# A nanobody against a Spirulina universal stress protein

The nanobody covered a surface of the Spirulina universal stress protein where the edge of a β-sheet met neighbouring helices. Its CDR2 lay against one helix, CDR3 reached across the strands, CDR1 touched an adjoining loop, and framework residues leaned on another helix. All structures and changes in binding described here were computed, and none was measured.

Target sequence: MDKTPDQAIPFAEPKAITRILVAVDPRNTNPQVFAQALHLAQLHQSELHICHCLHDLLPPASGAFAGGSLGMYGGSFSPELFEQSQSLIQQEWERVNLWLQQFIDQAQSQGVKATAHHGEGDPGFYICKAAQDWHADLVVVGRRGRSGISEMLMGSVSNHVVHHAPCAVFVVQ

Starting nanobody: QVQLVESGGGLVQVGGSLRLSCVVSGSDFSRYFVGWYRQAPGKRREMVADIFSDGDASYAGSVKGRFTISRDNAKKTSYLQMNNVKPEDTGVYYCRLLEGEDYWGQGTQVTVSS

This is the structural model for those sequences.
Amino acid sequence: MDKTPDQAIPFAEPKAITRILVAVDPRNTNPQVFAQALHLAQLHQSELHICHCLHDLLPPASGAFAGGSLGMYGGSFSPELFEQSQSLIQQEWERVNLWLQQFIDQAQSQGVKATAHHGEGDPGFYICKAAQDWHADLVVVGRRGRSGISEMLMGSVSNHVVHHAPCAVFVVQ
Amino acid sequence: QVQLVESGGGLVQVGGSLRLSCVVSGSDFSRYFVGWYRQAPGKRREMVADIFSDGDASYAGSVKGRFTISRDNAKKTSYLQMNNVKPEDTGVYYCRLLEGEDYWGQGTQVTVSS
Repeated sequence: MDKTPDQAIPFAEPKAITRILVAVDPRNTNPQVFAQALHLAQLHQSELHICHCLHDLLPPASGAFAGGSLGMYGGSFSPELFEQSQSLIQQEWERVNLWLQQFIDQAQSQGVKATAHHGEGDPGFYICKAAQDWHADLVVVGRRGRSGISEMLMGSVSNHVVHHAPCAVFVVQ
Repeated sequence: QVQLVESGGGLVQVGGSLRLSCVVSGSDFSRYFVGWYRQAPGKRREMVADIFSDGDASYAGSVKGRFTISRDNAKKTSYLQMNNVKPEDTGVYYCRLLEGEDYWGQGTQVTVSS
């Protein structure tokens, strides 16, 4: 009749957090996402990797097309307007590079070794793949997506990352 | 020690094609994603494409549909196929391996002539 649970809890040793990947988004950046990731990296003496994924596959609409907002291939397509659209896309990538460098500079100013990269595609999928191939021990993401999914407590990117990341996930409110 | 050597650069006419190679040594290449970057004169280095360990790829918008990244894990090599090149594709092309630390090759020059 002596079936009491084990008298001692077999507490686990914590896994080292040596590589932290943080996902940032210039369109909807909660400044606490990076701040908390950087702080965790300082506390654990981790390497920090800053990841950005552009999920907007359409070029900026301004000045690019005569046929309205539905796309660069609909309506009255102009080669000159198409080339202007490609120039604006390249300017956006250049802005992303400069923007990511600010995060690297900030981390380095705090004594944290940092790298960054960015890509294009589905952000949740991209973040999880980057975490896997970089062998992250922790992924840091913001809780909310771009705007008001009024019923959702969690954005689509953070929801995907929580369900599919290959490691621990820290969700910043 | 990890070393990356790019090759295949050169002069190419607008609308032409060029294939770059990046041979990696001293690494468990198959476990890490590989990136291609470029730097035009007077500009910062920018991402061009990356390829994950399982072959999935991501591209910068300016090259999507024109460039193709691939990898051969047995040869520890990544390839960047550049099609329909434009003058803005001119620059030094680098491969990158992020194996904890950042590893970069010395680069290969691509010059697109009109």

Residues are numbered sequentially along each chain, not by an antibody scheme. Each candidate was built from the running best and compared with it.

## The CDR1 edge and the centre of the site

The first candidate carried R31->F in CDR1, where the arginine had rested against target H135. Under this replacement, predicted affinity went down. No reliable pose emerged, but this loop edge may have suited a flexible, polar side chain better than a rigid ring.

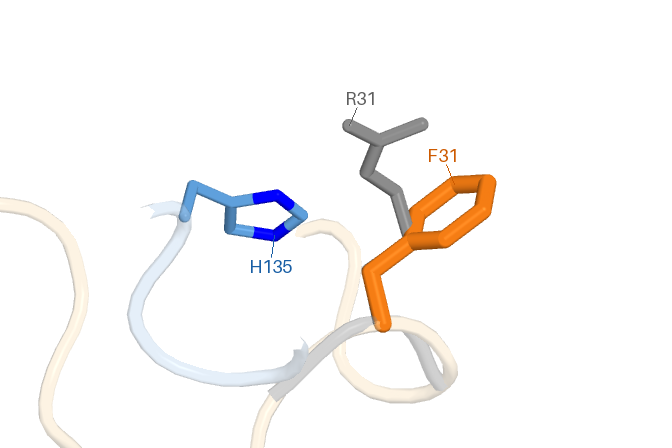
R31->F beside target H135, overlaid on the earlier pose, with the old side chain gray, the new one orange and target residues blue. Only one of the repeated predictions is pictured each time, with dashes for its possible hydrogen bonds; the discussion ignores those that don't recur across predictions.

Next came L98->V in CDR3, whose leucine had touched target H49, T115 and W134. The predicted outcome was essentially no change in affinity. Valine kept only the W134 contact, so a somewhat smaller aliphatic residue seemed tolerable. The starting design remained the running best.

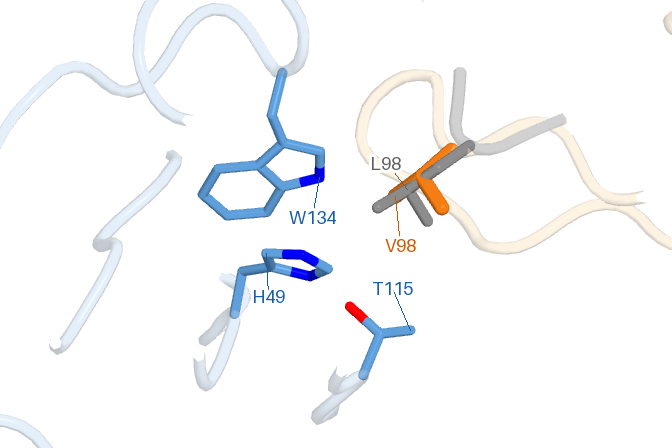
L98->V with target H49, T115 and W134.

F52->L altered a CDR2 ring that had lain across the target helix, against Y126, K129, A130 and D133. With this replacement, binding would probably have been compromised. The complex could not be modelled with confidence; leucine plausibly lacked the broad, flat face needed to cover those residues.

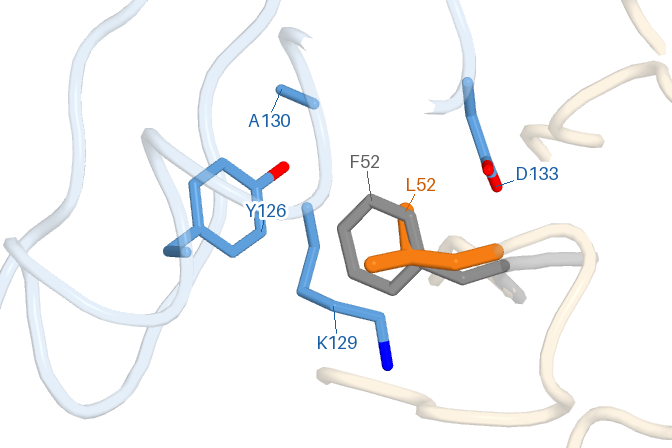
F52->L overlaid on the earlier pose, with target Y126, K129, A130 and D133.

## CDR3 and the residues flanking CDR2

G100->S added a side chain to a CDR3 position that had only grazed target R19, E47 and W134. Predicted binding went up. The backbones of S100 and its neighbour E99 both now formed hydrogen bonds to target R19. Serine is less flexible than glycine and may have settled the loop in a shape that presented those backbone groups. This candidate became the running best.

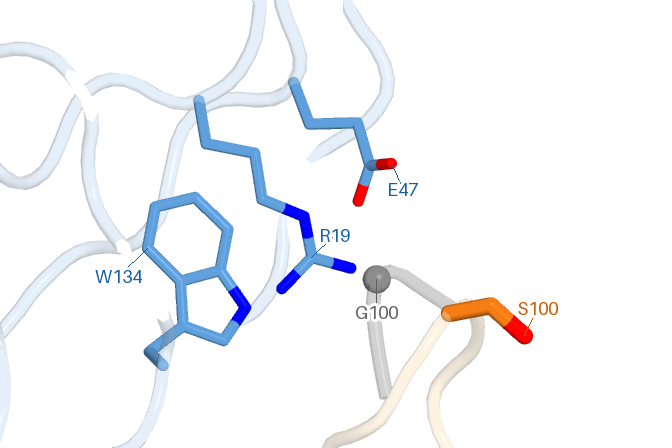
G100->S with target R19, E47 and W134.

Another candidate combined F52->Y with L98->K. The phenylalanine had covered target Y126, K129, A130 and D133, while the leucine had rested on target H49 and T115. Relative to the running best, predicted affinity decreased sharply, and no dependable pose was found. The added hydroxyl might have crowded the helix, or the lysine charge might have been partly buried, but the pairing left the cause unresolved.

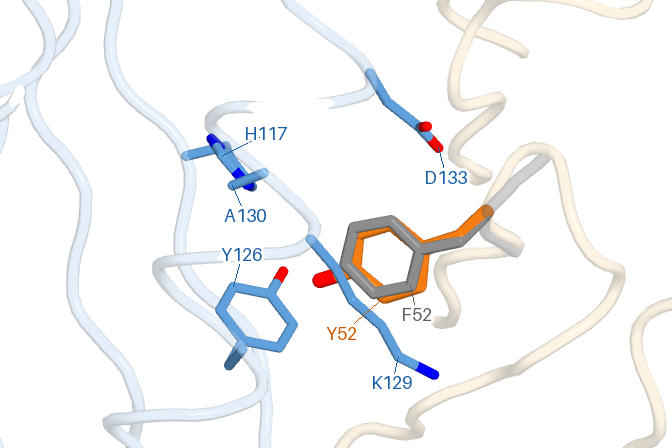
F52->Y overlaid on the earlier pose, with target H117, Y126, K129, A130 and D133.

Y59->D changed a CDR2 residue that had barely reached target W93 and E120. Introduced into the running best, it produced a large predicted loss in binding, with no trustworthy pose. Such slight contacts did not explain the result. The ring may have supported the nanobody's own structure, or the new negative charge may have been repelled by target E120.

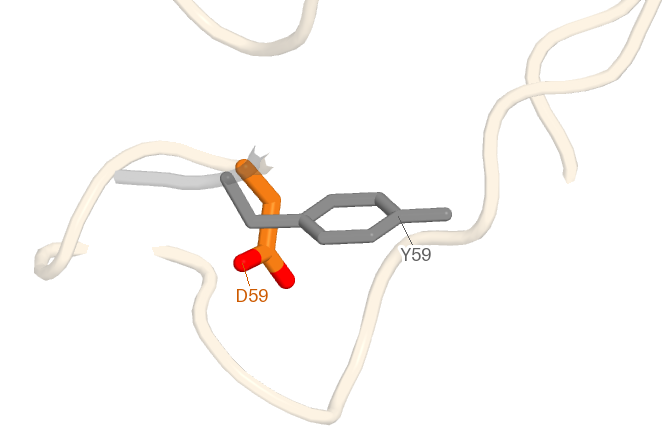
Y59->D, with no target residue close enough to be drawn.

L98->Y put an aromatic ring where leucine had met target H49 and T115. Under this replacement, predicted affinity fell steeply. The pose was uncertain, but since valine had been tolerated, the likely reading was that this space accepted compact aliphatic groups and could not accommodate tyrosine.

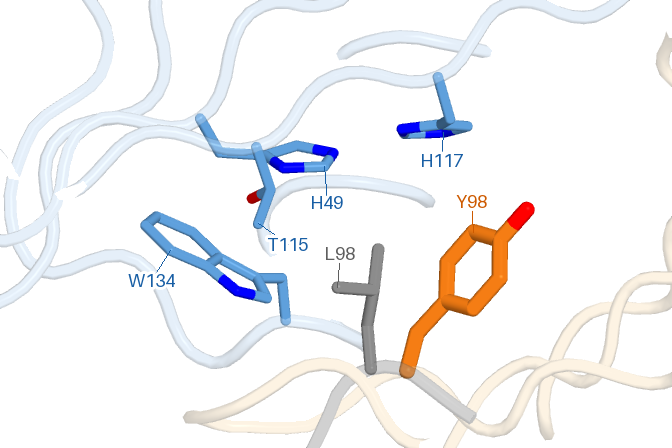
L98->Y overlaid on the earlier pose, with target H49, T115, H117 and W134.

## The helix at D133 and the adjacent strand

F52->L was tried again, now alongside S100, removing the ring that had covered target Y126, K129, A130 and D133. The predicted outcome was a large loss of affinity, again without a credible pose. The altered CDR3 evidently did not make up for the missing phenylalanine.

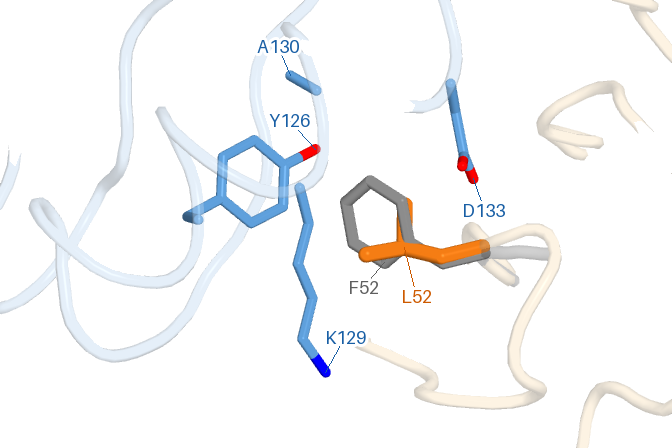
F52->L overlaid on the earlier pose, with target Y126, K129, A130 and D133.

S53->A was then paired with L98->V. The CDR2 serine had hydrogen-bonded to target D133 through both backbone and hydroxyl, and the leucine had touched target H49 and T115. With both changes, binding would probably have been weakened. A53 kept only the backbone bond, V98 met target T115 and W134, and binder S100 lost its backbone bond to target R19. The missing hydroxyl was a reasonable suspect because valine alone had been neutral, although that test had preceded G100->S.

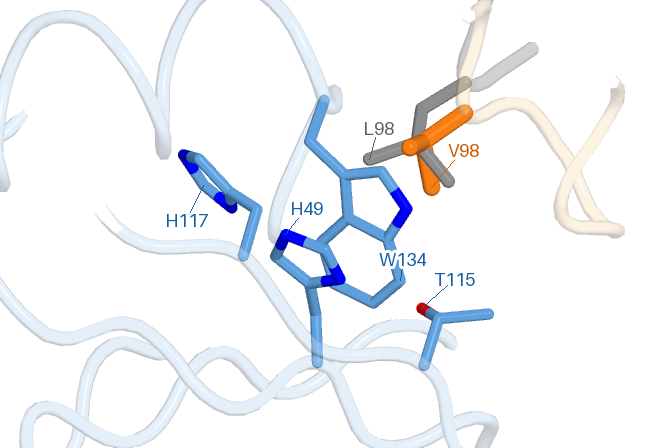
L98->V with target H49, T115, H117 and W134.

Y59->F came together with R96->K. The tyrosine had only brushed target W93 and E120, whereas the CDR3 arginine had donated a hydrogen bond to the backbone of target A116. Predicted binding went down heavily, and the model gave no convincing placement. Lysine keeps the charge but lacks arginine's reach and planar array of donors, so it may have missed that backbone. Neither replacement was tested alone.

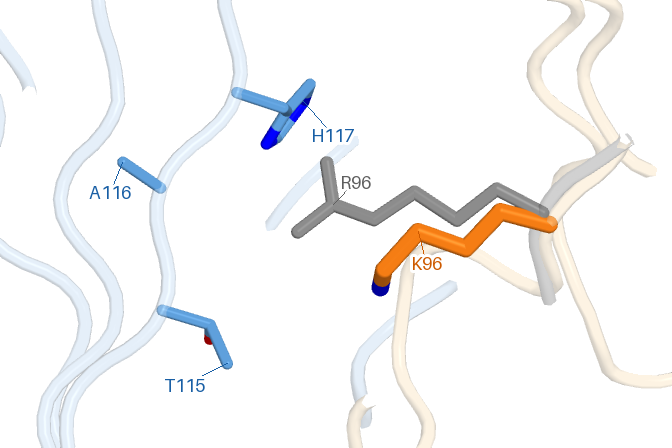
R96->K overlaid on the earlier pose, with target T115, A116 and H117.

S53->L replaced the serine that had held target D133 by backbone and side chain. Against the running best, predicted affinity decreased greatly, and no pose could be trusted. Like alanine, leucine offered the carboxylate no hydroxyl, and its bulk may also have disrupted the backbone bond.

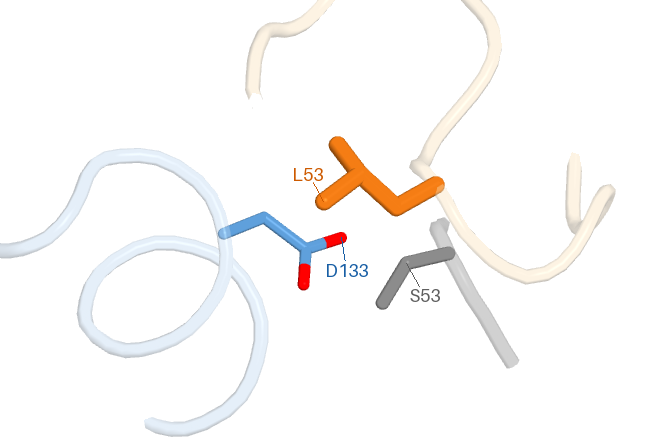
S53->L beside target D133.

## The aromatic patch, H135 and the sheet

S58->V changed a CDR2 serine that had hydrogen-bonded to the backbone of target E120. Introduced into the running best, it produced a predicted gain in binding. Valine packed against target Y126, binder D56 gained contact with target F125, and the backbones of binder G61 and E99 bonded to target E120 and W134, respectively. Contacts from binder F52 to target A130 and binder A60 to target W93 disappeared, as did a salt bridge from binder K64 to target E120. Nonpolar packing beside the target's rings apparently outweighed these losses, and V58 was carried forward with S100.

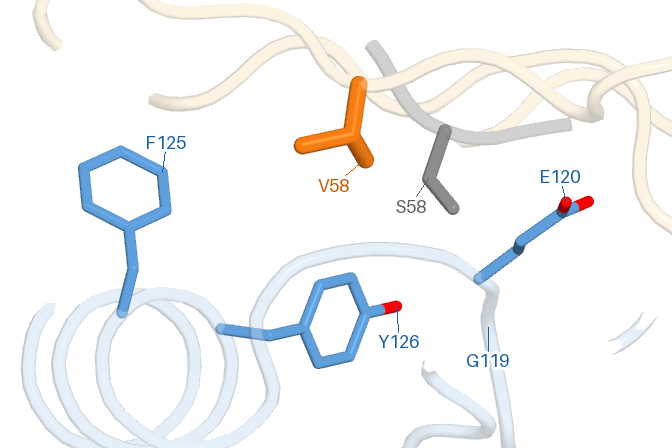
S58->V with target G119, E120, F125 and Y126.

R31->Y was combined with D56->E. The arginine had leaned on target H135; the CDR2 aspartate had touched target F125 and K129, forming a salt bridge with the latter. Under the pair, predicted affinity went down. Y31 still touched H135 and added a backbone hydrogen bond to it, while E56 kept the salt bridge but lost its packing. The longer acid may have fitted less snugly, though the ring at position 31 could equally have been responsible.

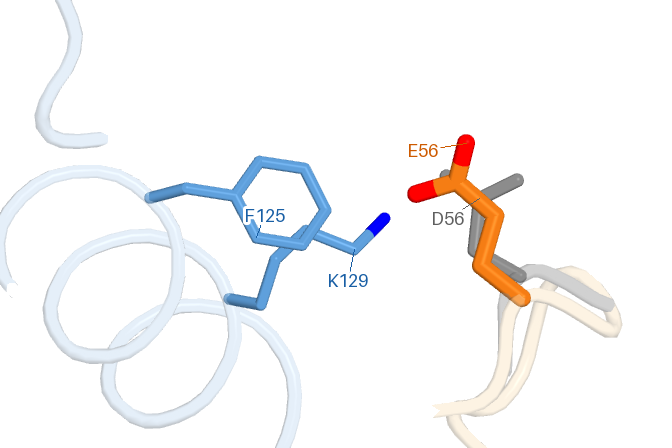
D56->E with target F125 and K129.

R31->W, made alone, exchanged the arginine against target H135 for a larger aromatic group. The predicted outcome was a loss of affinity. Tryptophan packed on H135 and bonded to it through the backbone, so the contacts did not account for the decline. Every candidate with a ring here had fared worse, suggesting that arginine's charge or flexibility mattered.

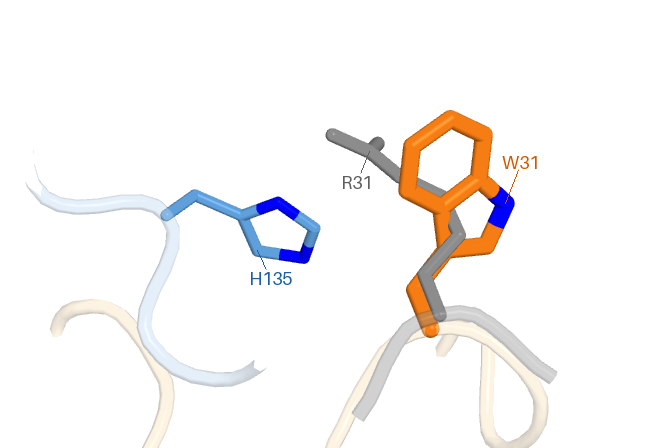
R31->W beside target H135.

Y59->F was paired with L98->I. The tyrosine had just grazed target E120, and the leucine had touched target H49, T115 and W134. With these replacements, binding would probably have been improved. F59 still only skimmed E120, while I98 kept H49 and T115 and exchanged W134 for target H117. Isoleucine's branching may have fitted the sheet better, but neither change could be credited separately. Both were kept. Their success also made R96->K the likelier cause of the earlier loss involving F59.

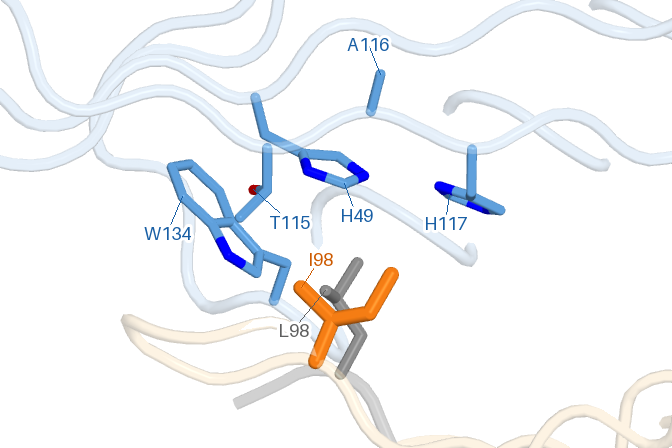
L98->I with target H49, T115, A116, H117 and W134.

## What the target wants from a binder

The best design overall carried S58->V, Y59->F, L98->I and G100->S. Its interface was modelled with confidence, and its predicted binding was far better than that of the start.

Final nanobody: QVQLVESGGGLVQVGGSLRLSCVVSGSDFSRYFVGWYRQAPGKRREMVADIFSDGDAVFAGSVKGRFTISRDNAKKTSYLQMNNVKPEDTGVYYCRLIESEDYWGQGTQVTVSS

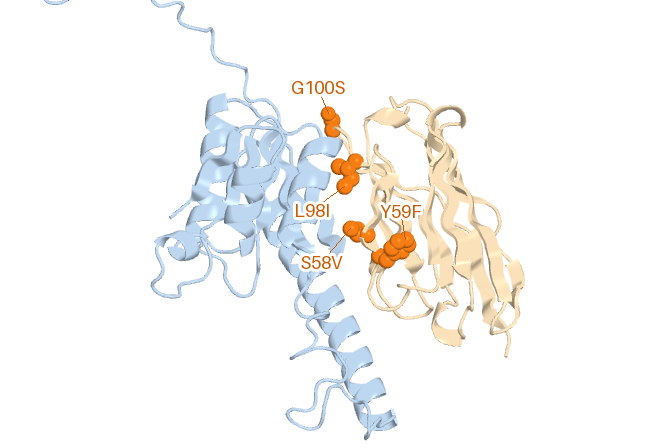
The whole final complex, with the target pale blue, the binder pale orange and side chains that differ from the start as orange spheres.

Along the target helix, the predictions favored phenylalanine at binder position 52 over Y126, K129 and D133, serine at 53 to bond with D133, and valine at 58 against F125 and Y126. Binder aspartates 54 and 56 paired with target K129, though 54 was never varied. A ring at binder position 59 appeared useful despite its slight contact.

On the sheet, they favored a compact aliphatic residue at binder position 98, with isoleucine in the best design, and probably arginine at 96 to reach the backbone of target A116. Serine was preferred to glycine at binder position 100; in the final model it bonded to target E47 and K113, while binder E99 held target R19 and W134 through its backbone. Beside target H135, they favored keeping binder R31.

The predictions argued against rings at binder position 31, leucine at 52 or 53, aspartate at 59 and tyrosine at 98. Tyrosine at 52, alanine at 53, glutamate at 56 and lysine at 96 or 98 remained suspect, having appeared only in paired replacements that lowered predicted binding.